# Designing a minibinder against a beta-hydroxyacyl-ACP dehydratase

Target, a beta-hydroxyacyl-ACP dehydratase from Verrucomicrobiota: MQQQPLTPHGPGFSFMDTAELAAPDTGGRPRAVATLHLDPARPFFADHFPGRPLMPGVLMIEAAAQAAGWLWAVAAASPAAAGAPRELHLAAVQAFRFHSPALPGETLRIEVTLDKELGPRAQFTATLRVGDRLVAEGSIALSRPE

Starting design, an 86-residue minibinder: SLSKEERREIIEELRDKLYELMDKYLENGDEEEAKKELREVIEEFKKHFDGYEGVDVEELFEMVDEYDVLDVMLLFMSILEEIANQ

Structure prediction before any mutation:
């Protein structure tokens, strides 16, 4: 699946209200938590679906990718370019599952873990929740320009 | 009519099929195959729940052609959860 490019400073903040580092997991892998309030006025709710508004799945994947990109930029000891990466690409989506819809007025809590880095590519695990309710989970890979 | 337990069992089977379809689609991106498979799951749903209050199965079929297939899958999941909890 190909997605639009991500940048740490571009339109990425439209799907991430807050972001902060979390304690690493037991293996020392970096982690972050982002939040996103699902403002009922967002245009995608009107189109998806009349009478039954929900956040499109592709946008939930995008939100997870933006949180992962943020984590990668913050956790990297040696950014690939001067400062944060200017453009990140969503390179892969793996084992991503949707357990329940995300609805207007809810706040998504998005946890991402940096699983591994290899050259210009990094792999992340993501979970998306509303309170205790698991909305979605999966793995994504991001890539940097060379 | 179906008992509450029978309803939940059928819904769980349909949800399992829908999860497998989502995984396949997210891995291969084959939208036309995903639409075909989704229609098959909706047909199976129809066998048990056609005419169920608040659910328009023919509208679901039309939506498969009109909307992003992943979003129709999410809507269908929401409907299955709604029925399971009644």
């Amino acid at each position: 699946m190909q997605q639009q490019p991500l940048t740490p400073h571009g339109p990425g903040f439209s799907f991430m209200d807050t972001a902060e580092l979390a304690a690493p997991d037991t293996g020392g892998r970096p982690r972050a938590v982002a939040t996103l309030h699902l403002d009922p006025a967002r245009p995608f709710f009107a189109d998806h679906f009349p009478g039954r508004p929900l956040m499109p799945g592709v946008l939930m994947i995008e939100a997870a990718a933006q949180a992962a990109g943020w984590l990668w930029a913050v956790a990297a000891a040696s950014p690939a370019a001067a400062g944060a990466p200017r453009e990140l690409h969503l390179a892969a989506v793996q084992a991503f599952r949707f357990h329940s819809p995300a609805l207007p007025g809810e706040t998504l809590r998005i946890e991402v873990t940096l699983d591994k880095e290899l050259g210009p590519r990094a792999q992340f695990t993501a979970t998306l929740r509303v309170g205790d309710r698991l909305v979605a989970e999966g793995s994504i890979a991001l890539s940097r320009p060379e | 009519s179906l008992s509450k337990e029978e309803r939940r069992e059928i819904i769980e089977e349909l949800r399992d099929k829908l999860y497998e379809l989502m995984d396949k689609y997210l891995e291969n991106g084959d939208e036309e195959e995903a639409k075909k498979e989704l229609r098959e799951v909706i047909e199976e749903f129809k066998k048990h729940f056609d005419g169920y209050e608040g659910v328009d199965v023919e509208e679901l079929f039309e939506m498969v052609d009109e909307y992003d297939v992943l979003d129709v899958m999410l809507l269908f999941m929401s409907i299955l959860e709604e029925i399971a909890n009644q």

The target site consisted largely of loops, with one stretch from His48 to Gly57 and another around Phe96 to Pro101. Binder helix 1 lay against target Phe96, Arg97 and Phe98, while helix 4 reached from Phe98 across to His48, Phe49 and Arg52. All structures and binding outcomes described here were computed, and none was measured in an assay.

In each round, a script mutated the binder's parent sequence, meaning the best design up to that point.

## 1. Val72Leu

When Val72Leu was introduced into the parent sequence, predicted binding held steady. Val72, on binder helix 4, had only grazed target Phe49, whereas the longer leucine packed against the ring. The closer contact brought no evident benefit, and valine was retained.

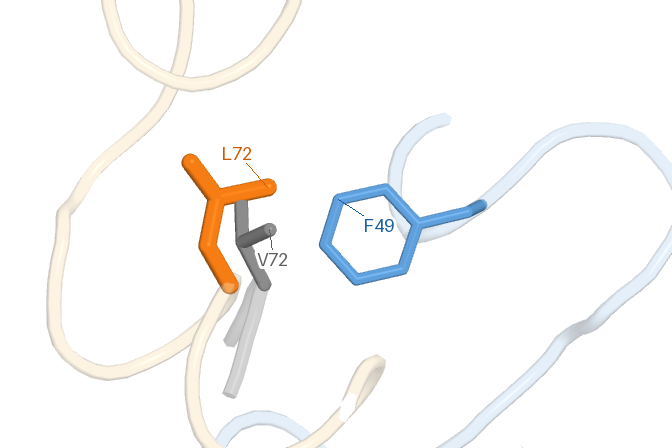
Val72Leu beside target Phe49, with the old side chain in gray, the new one in orange and the target in blue. Here and below, any dashes link polar atoms that lie close in one sampled model; the text goes by what most predictions agree on, which may be fewer bonds.

## 2. Asp71Leu

Judged against the parent sequence, Asp71Leu diminished predicted binding. Asp71, on binder helix 4, had hydrogen-bonded to target His48 and the backbone of Gly57 while packing against His48, Phe49 and Pro56. With leucine, the binder could not be placed reliably on the target. Leucine is close to aspartate in size, but its side chain cannot accept hydrogen bonds, so it probably left these polar groups without a partner. Asp71 stayed.

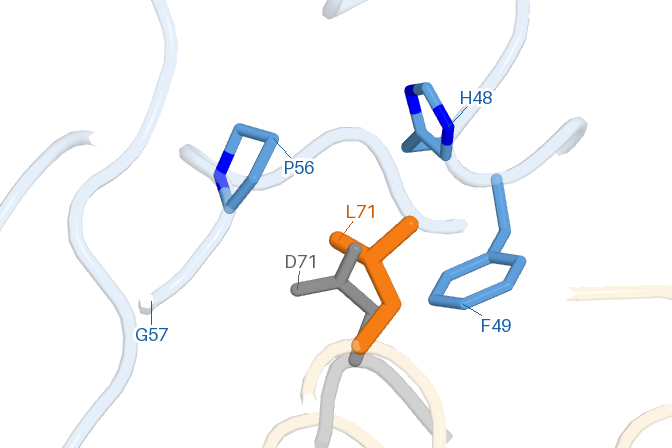
Asp71Leu among target His48, Phe49, Pro56 and Gly57.

## 3. Arg15Lys

Arg15Lys left computed binding about level with the parent sequence. The swap preserved a positive charge on binder helix 1, and neither residue held a consistent target contact. Elsewhere, binder Leu74 picked up target Met60 and binder Ser78 picked up target Pro101, to no apparent advantage. The mutation was not kept.

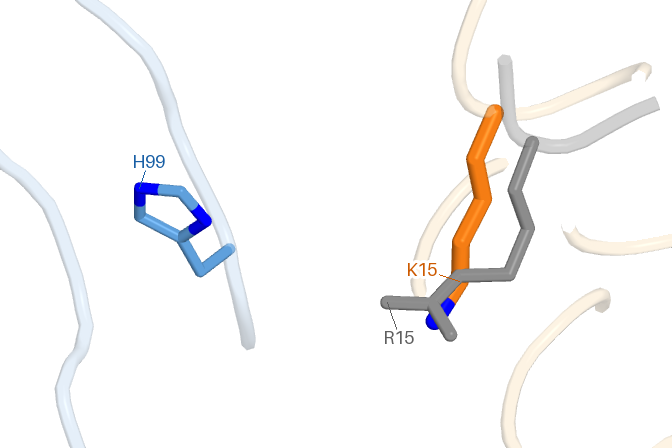
Arg15Lys near target His99.

## 4. Met22Gln

Once Met22Gln was introduced, predicted binding improved. Met22, on binder helix 1, had packed against target Phe98. Glutamine preserved that packing and added a hydrogen bond to the Phe98 backbone. It has a reach similar to methionine's but ends in an amide, which plausibly suited a spot offering both a ring and an available backbone group.

Binder Arg15 also gained a hydrogen bond to the backbone of target His99, and binder Ser78 packed against target Pro101. This design became the parent sequence.

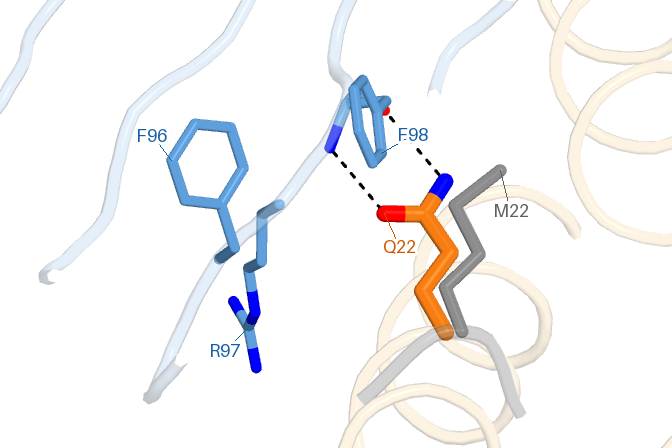
Met22Gln alongside target Phe96, Arg97 and Phe98.

## 5. Glu27Leu

Compared with the new parent sequence, Glu27Leu conferred no change in predicted binding. Neither glutamate nor leucine at this helix 1 position engaged the target consistently, so the added hydrophobic surface apparently found no partner. Binder Leu74 lost its packing against target Leu54 without an evident penalty. Glu27 remained.

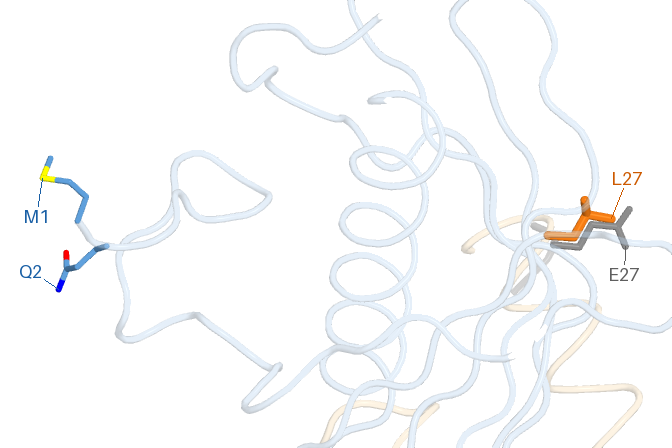
Glu27Leu with target Met1 and Gln2.

## 6. Gln22Leu/Leu70Phe

With Gln22Leu/Leu70Phe, modelled binding deteriorated sharply. In the parent sequence, binder Gln22 had packed on target Phe98 and bonded to its backbone, while binder Leu70, on helix 4, had packed on target Gly57 and Phe98. The double mutant had no dependable bound arrangement.

Leucine at 22 removed the hydrogen-bonding amide, and phenylalanine at 70 may have crowded the space beside Gly57. Neither mutation was tested alone, so the loss could not be assigned to either. Both were discarded.

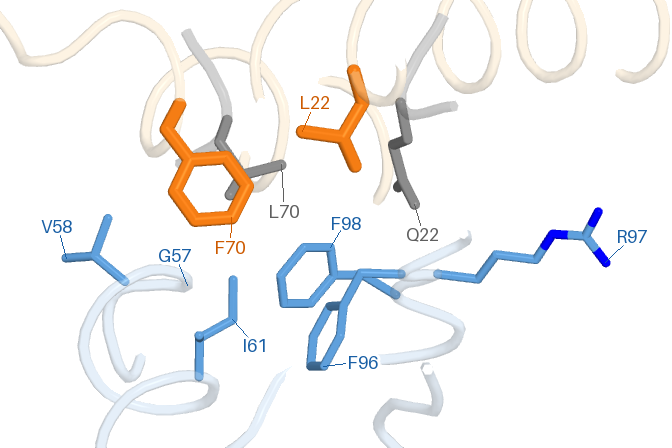
Gln22Leu/Leu70Phe near target Gly57, Ile61, Phe96 and Phe98.

## 7. Gln22Ser

When Gln22Ser entered the parent sequence, predicted binding declined, and the binder's placement became uncertain. Serine can form hydrogen bonds, but it was probably too short to reproduce either glutamine's bond to the backbone of target Phe98 or its packing on that residue. The original methionine had supported a bound pose without that bond, which suggested that reach mattered as well as polarity. Gln22 was retained.

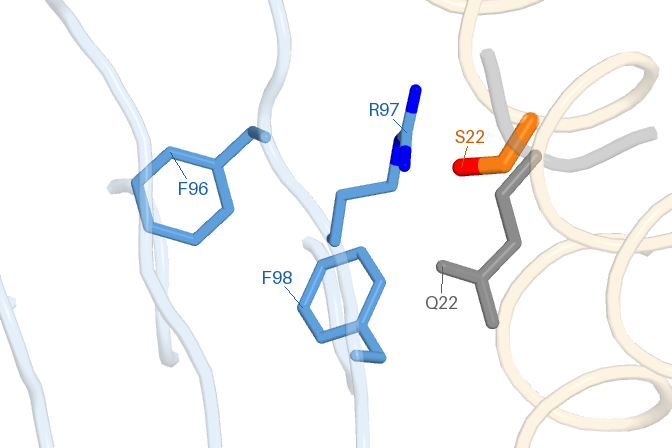
Gln22Ser beside target Phe96, Arg97 and Phe98.

## 8. Glu27Val

Measured against the parent sequence by computation, Glu27Val made little difference to binding. Like glutamate and leucine before it, valine at binder position 27 formed no lasting target contact. The position appeared to lie outside the working interface, and the mutation was dropped.

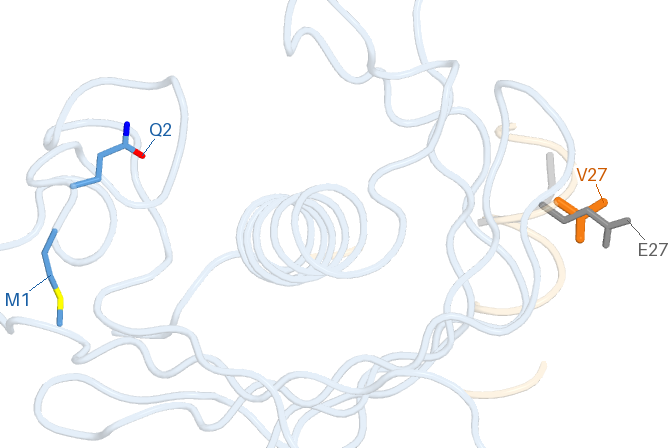
Glu27Val with target Met1 and Gln2.

## 9. Tyr67Val

Tyr67Val weakened predicted binding relative to the parent sequence. Tyr67, in the binder loop preceding helix 4, had packed against target Phe49. Valine still touched Phe49, but a small branched side chain presumably covered it less well than an aromatic ring. Binder Arg15 also lost its hydrogen bond to the backbone of target His99, although that need not have caused the decline. Tyrosine stayed.

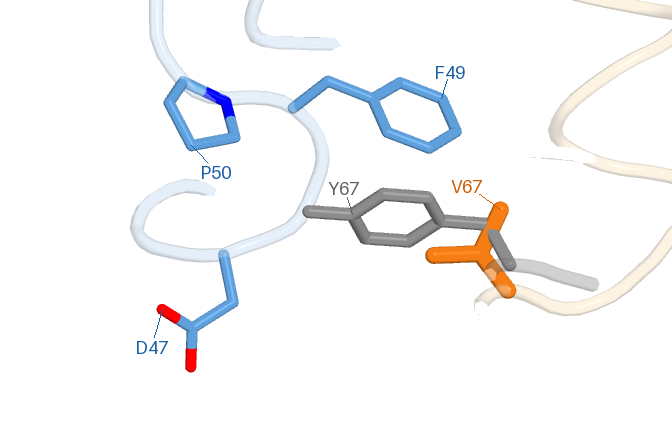
Tyr67Val near target Asp47, Phe49 and Pro50.

## 10. Tyr25Phe

After Tyr25Phe was introduced, computed binding was essentially unchanged. The mutation removed a hydroxyl from a ring on binder helix 1, and neither version made a persistent contact with the target. The hydroxyl therefore seemed to play no part in recognition, and the parent sequence stood.

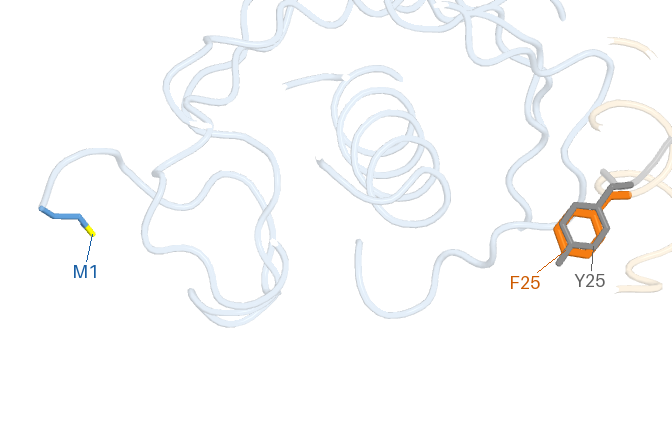
Tyr25Phe with target Met1.

## 11. Leu26Gln

Set against the parent sequence, Leu26Gln conferred about the same predicted binding. Leu26, on binder helix 1, had packed against target Phe96. Glutamine kept that contact and added a hydrogen bond to the Phe96 backbone, while binder Leu70 lost its packing on target Gly57.

The new bond resembled the one at position 22 but brought no comparable gain. The lost packing, or the cost of stripping water from an amide, may have offset it. The mutation was not carried forward.

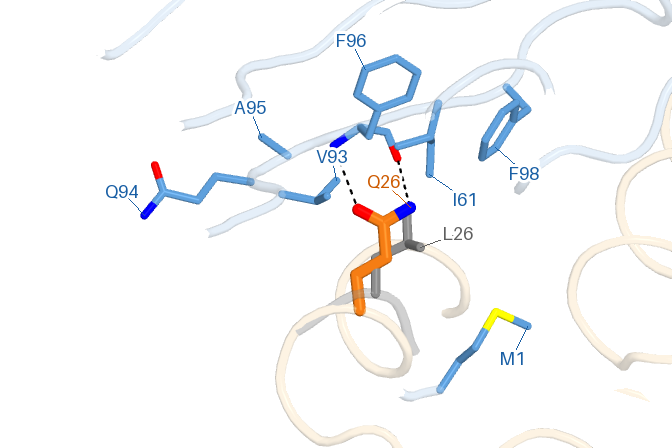
Leu26Gln among target Ile61, Val93, Phe96 and Phe98.

## 12. Arg15Gln

With Arg15Gln, predicted binding held steady versus the parent sequence. Binder Arg15 had hydrogen-bonded to the backbone of target His99, and glutamine made no regular contact in its place. Both the bond and the positive charge thus appeared dispensable, which also made that bond an unlikely explanation for round 9. Arginine was left in place.

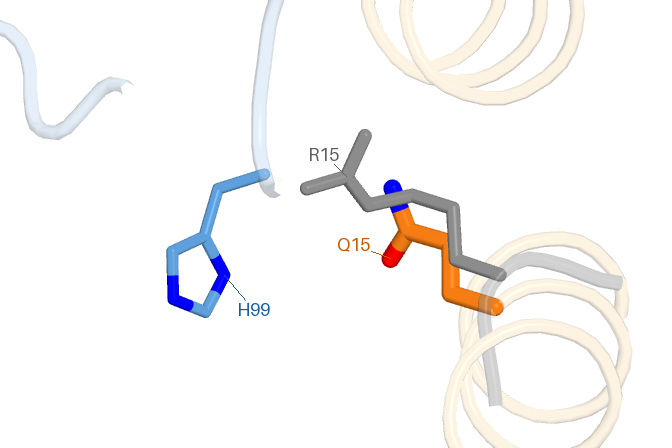
Arg15Gln near target His99.

## 13. Val72Tyr

When Val72Tyr was placed in the parent sequence, modelled binding declined. Binder Val72 had made only glancing contact with target Phe49, and the tyrosine variant yielded no trustworthy pose. Since leucine had been tolerated here, the space seemed to admit a somewhat longer aliphatic side chain but not a large, rigid ring with a polar tip. Valine was kept.

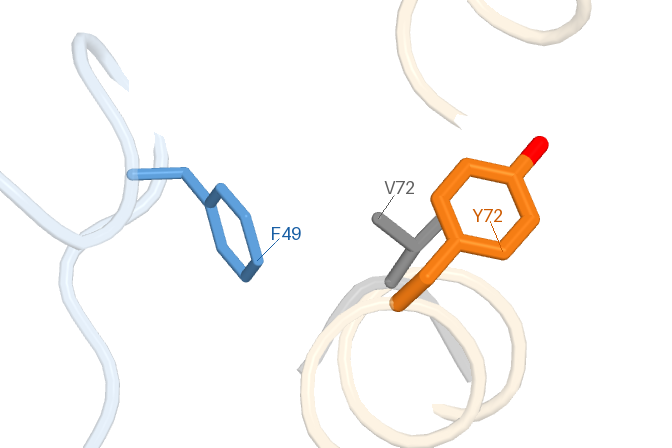
Val72Tyr beside target Phe49.

## 14. Met63Asn

Judged against the parent sequence, Met63Asn improved predicted binding. Methionine on binder helix 3 had packed against target Phe49, and the shorter, polar asparagine did the same, with no new hydrogen bond to the target. The contacts did not explain the gain. The design became the parent sequence.

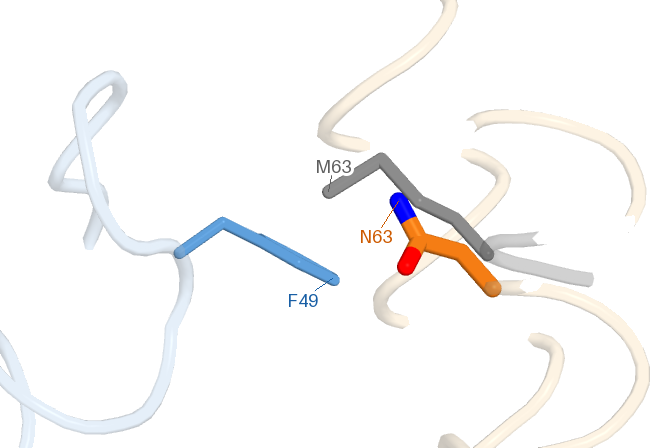
Met63Asn beside target Phe49.

## 15. Leu74Ile

Leu74Ile produced a large improvement in predicted binding. Leu74, on binder helix 4, had packed against target Leu54, Pro56, Met60 and Phe98. Isoleucine kept Leu54 and Phe98, gave up Pro56 and Met60, and reached Pro101.

The two side chains are isomers, but isoleucine branches closer to the backbone, so the gain probably came from a better match of shape to this hydrophobic patch. Binder Arg15 lost its bond to the backbone of target His99, again suggesting that the bond was optional. Ile74 was carried forward.

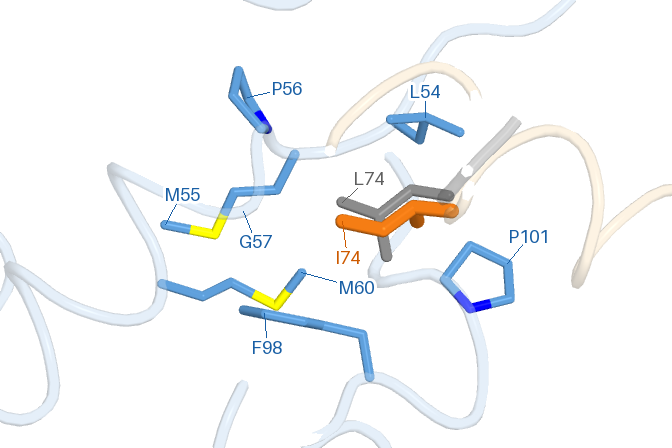
Leu74Ile among target Leu54, Pro56, Met60, Phe98 and Pro101.

## 16. Tyr19Leu/Leu26Phe

When Tyr19Leu/Leu26Phe was introduced into helix 1 of the parent sequence, predicted binding improved. Binder Tyr19 had packed on target Arg97 and His99 and hydrogen-bonded to His99, and leucine kept the packing without the bond. Binder Leu26 had touched only target Phe96, whereas phenylalanine extended to Ile61, Val93 and Phe98 as well. Binder Arg15 regained its bond to the backbone of target His99.

The larger ring filling a hydrophobic hollow was a plausible source of the gain, but neither mutation was isolated, so the credit belonged to the pair. Both entered the parent sequence.

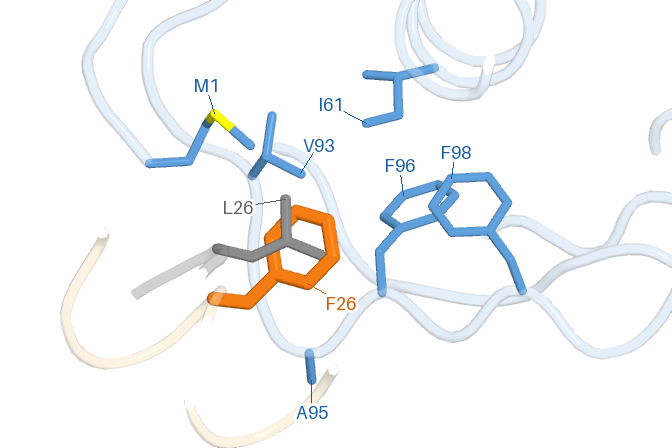
Leu26Phe among target Ile61, Val93, Phe96 and Phe98.

## 17. Glu81Ile

Relative to the parent sequence, Glu81Ile conferred no clear change in computed binding. Glu81, on binder helix 4, had hydrogen-bonded to target Ser100, and isoleucine packed against that residue instead. Binder Ile79 also lost its packing on target Arg52. The position seemed to accept either polar or nonpolar contact, and glutamate was retained.

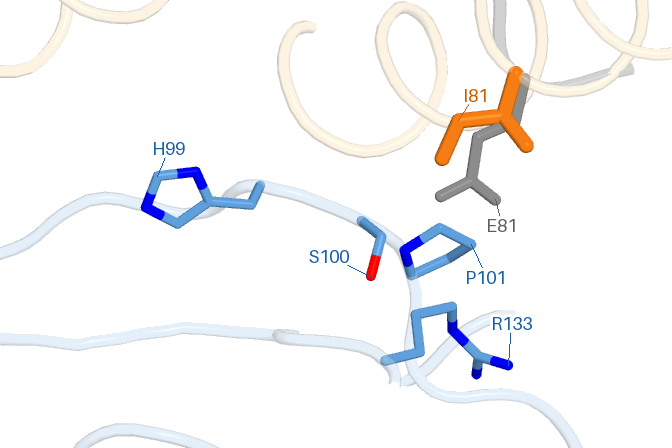
Glu81Ile near target His99, Ser100, Pro101 and Arg133.

## What the predictions favored

The best design came from round 16 and carried Tyr19Leu/Met22Gln/Leu26Phe/Met63Asn/Leu74Ile. Its predicted binding was far better than that of the starting design, and its interface was modelled with confidence.

Final design: SLSKEERREIIEELRDKLLELQDKYFENGDEEEAKKELREVIEEFKKHFDGYEGVDVEELFENVDEYDVLDVMILFMSILEEIANQ

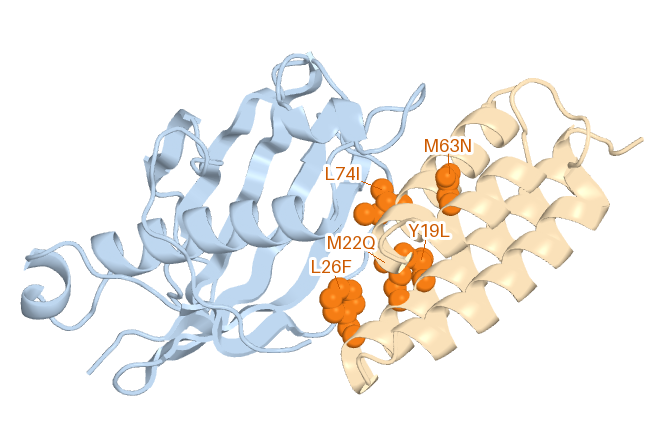
The final complex, with the target in pale blue, the binder in pale orange and the side chains that differ from the start as orange spheres.

The predictions favored close-fitting nonpolar surface around target Phe98, supplied by binder Phe26, Leu70 and Ile74. Isoleucine at 74 gave the largest single gain, and phenylalanine at 26 helped in combination with leucine at 19. Beside target Phe49, tyrosine was preferred to valine at binder position 67, asparagine to methionine at 63, and valine or leucine to tyrosine at 72.

The favored polar anchors were binder Asp71, bonded to target His48 and the Gly57 backbone, and binder Gln22, long enough to pack on target Phe98 and bond to its backbone. Salt bridges from binder Asp23 to target Arg97 and from binder Glu82 to target Arg52 persisted, although their importance went untested. Binder positions 15, 25, 27 and 81 tolerated the substitutions tried without benefiting from them.

The computed outcomes argued against replacing Asp71 with a hydrophobe, shortening Gln22, shrinking Tyr67, putting a bulky ring at 72, or combining leucine at 22 with phenylalanine at 70. Overall, they favored side chains matched in shape and reach to the target's hydrophobic patches, with the polar anchors at binder positions 22 and 71 preserved.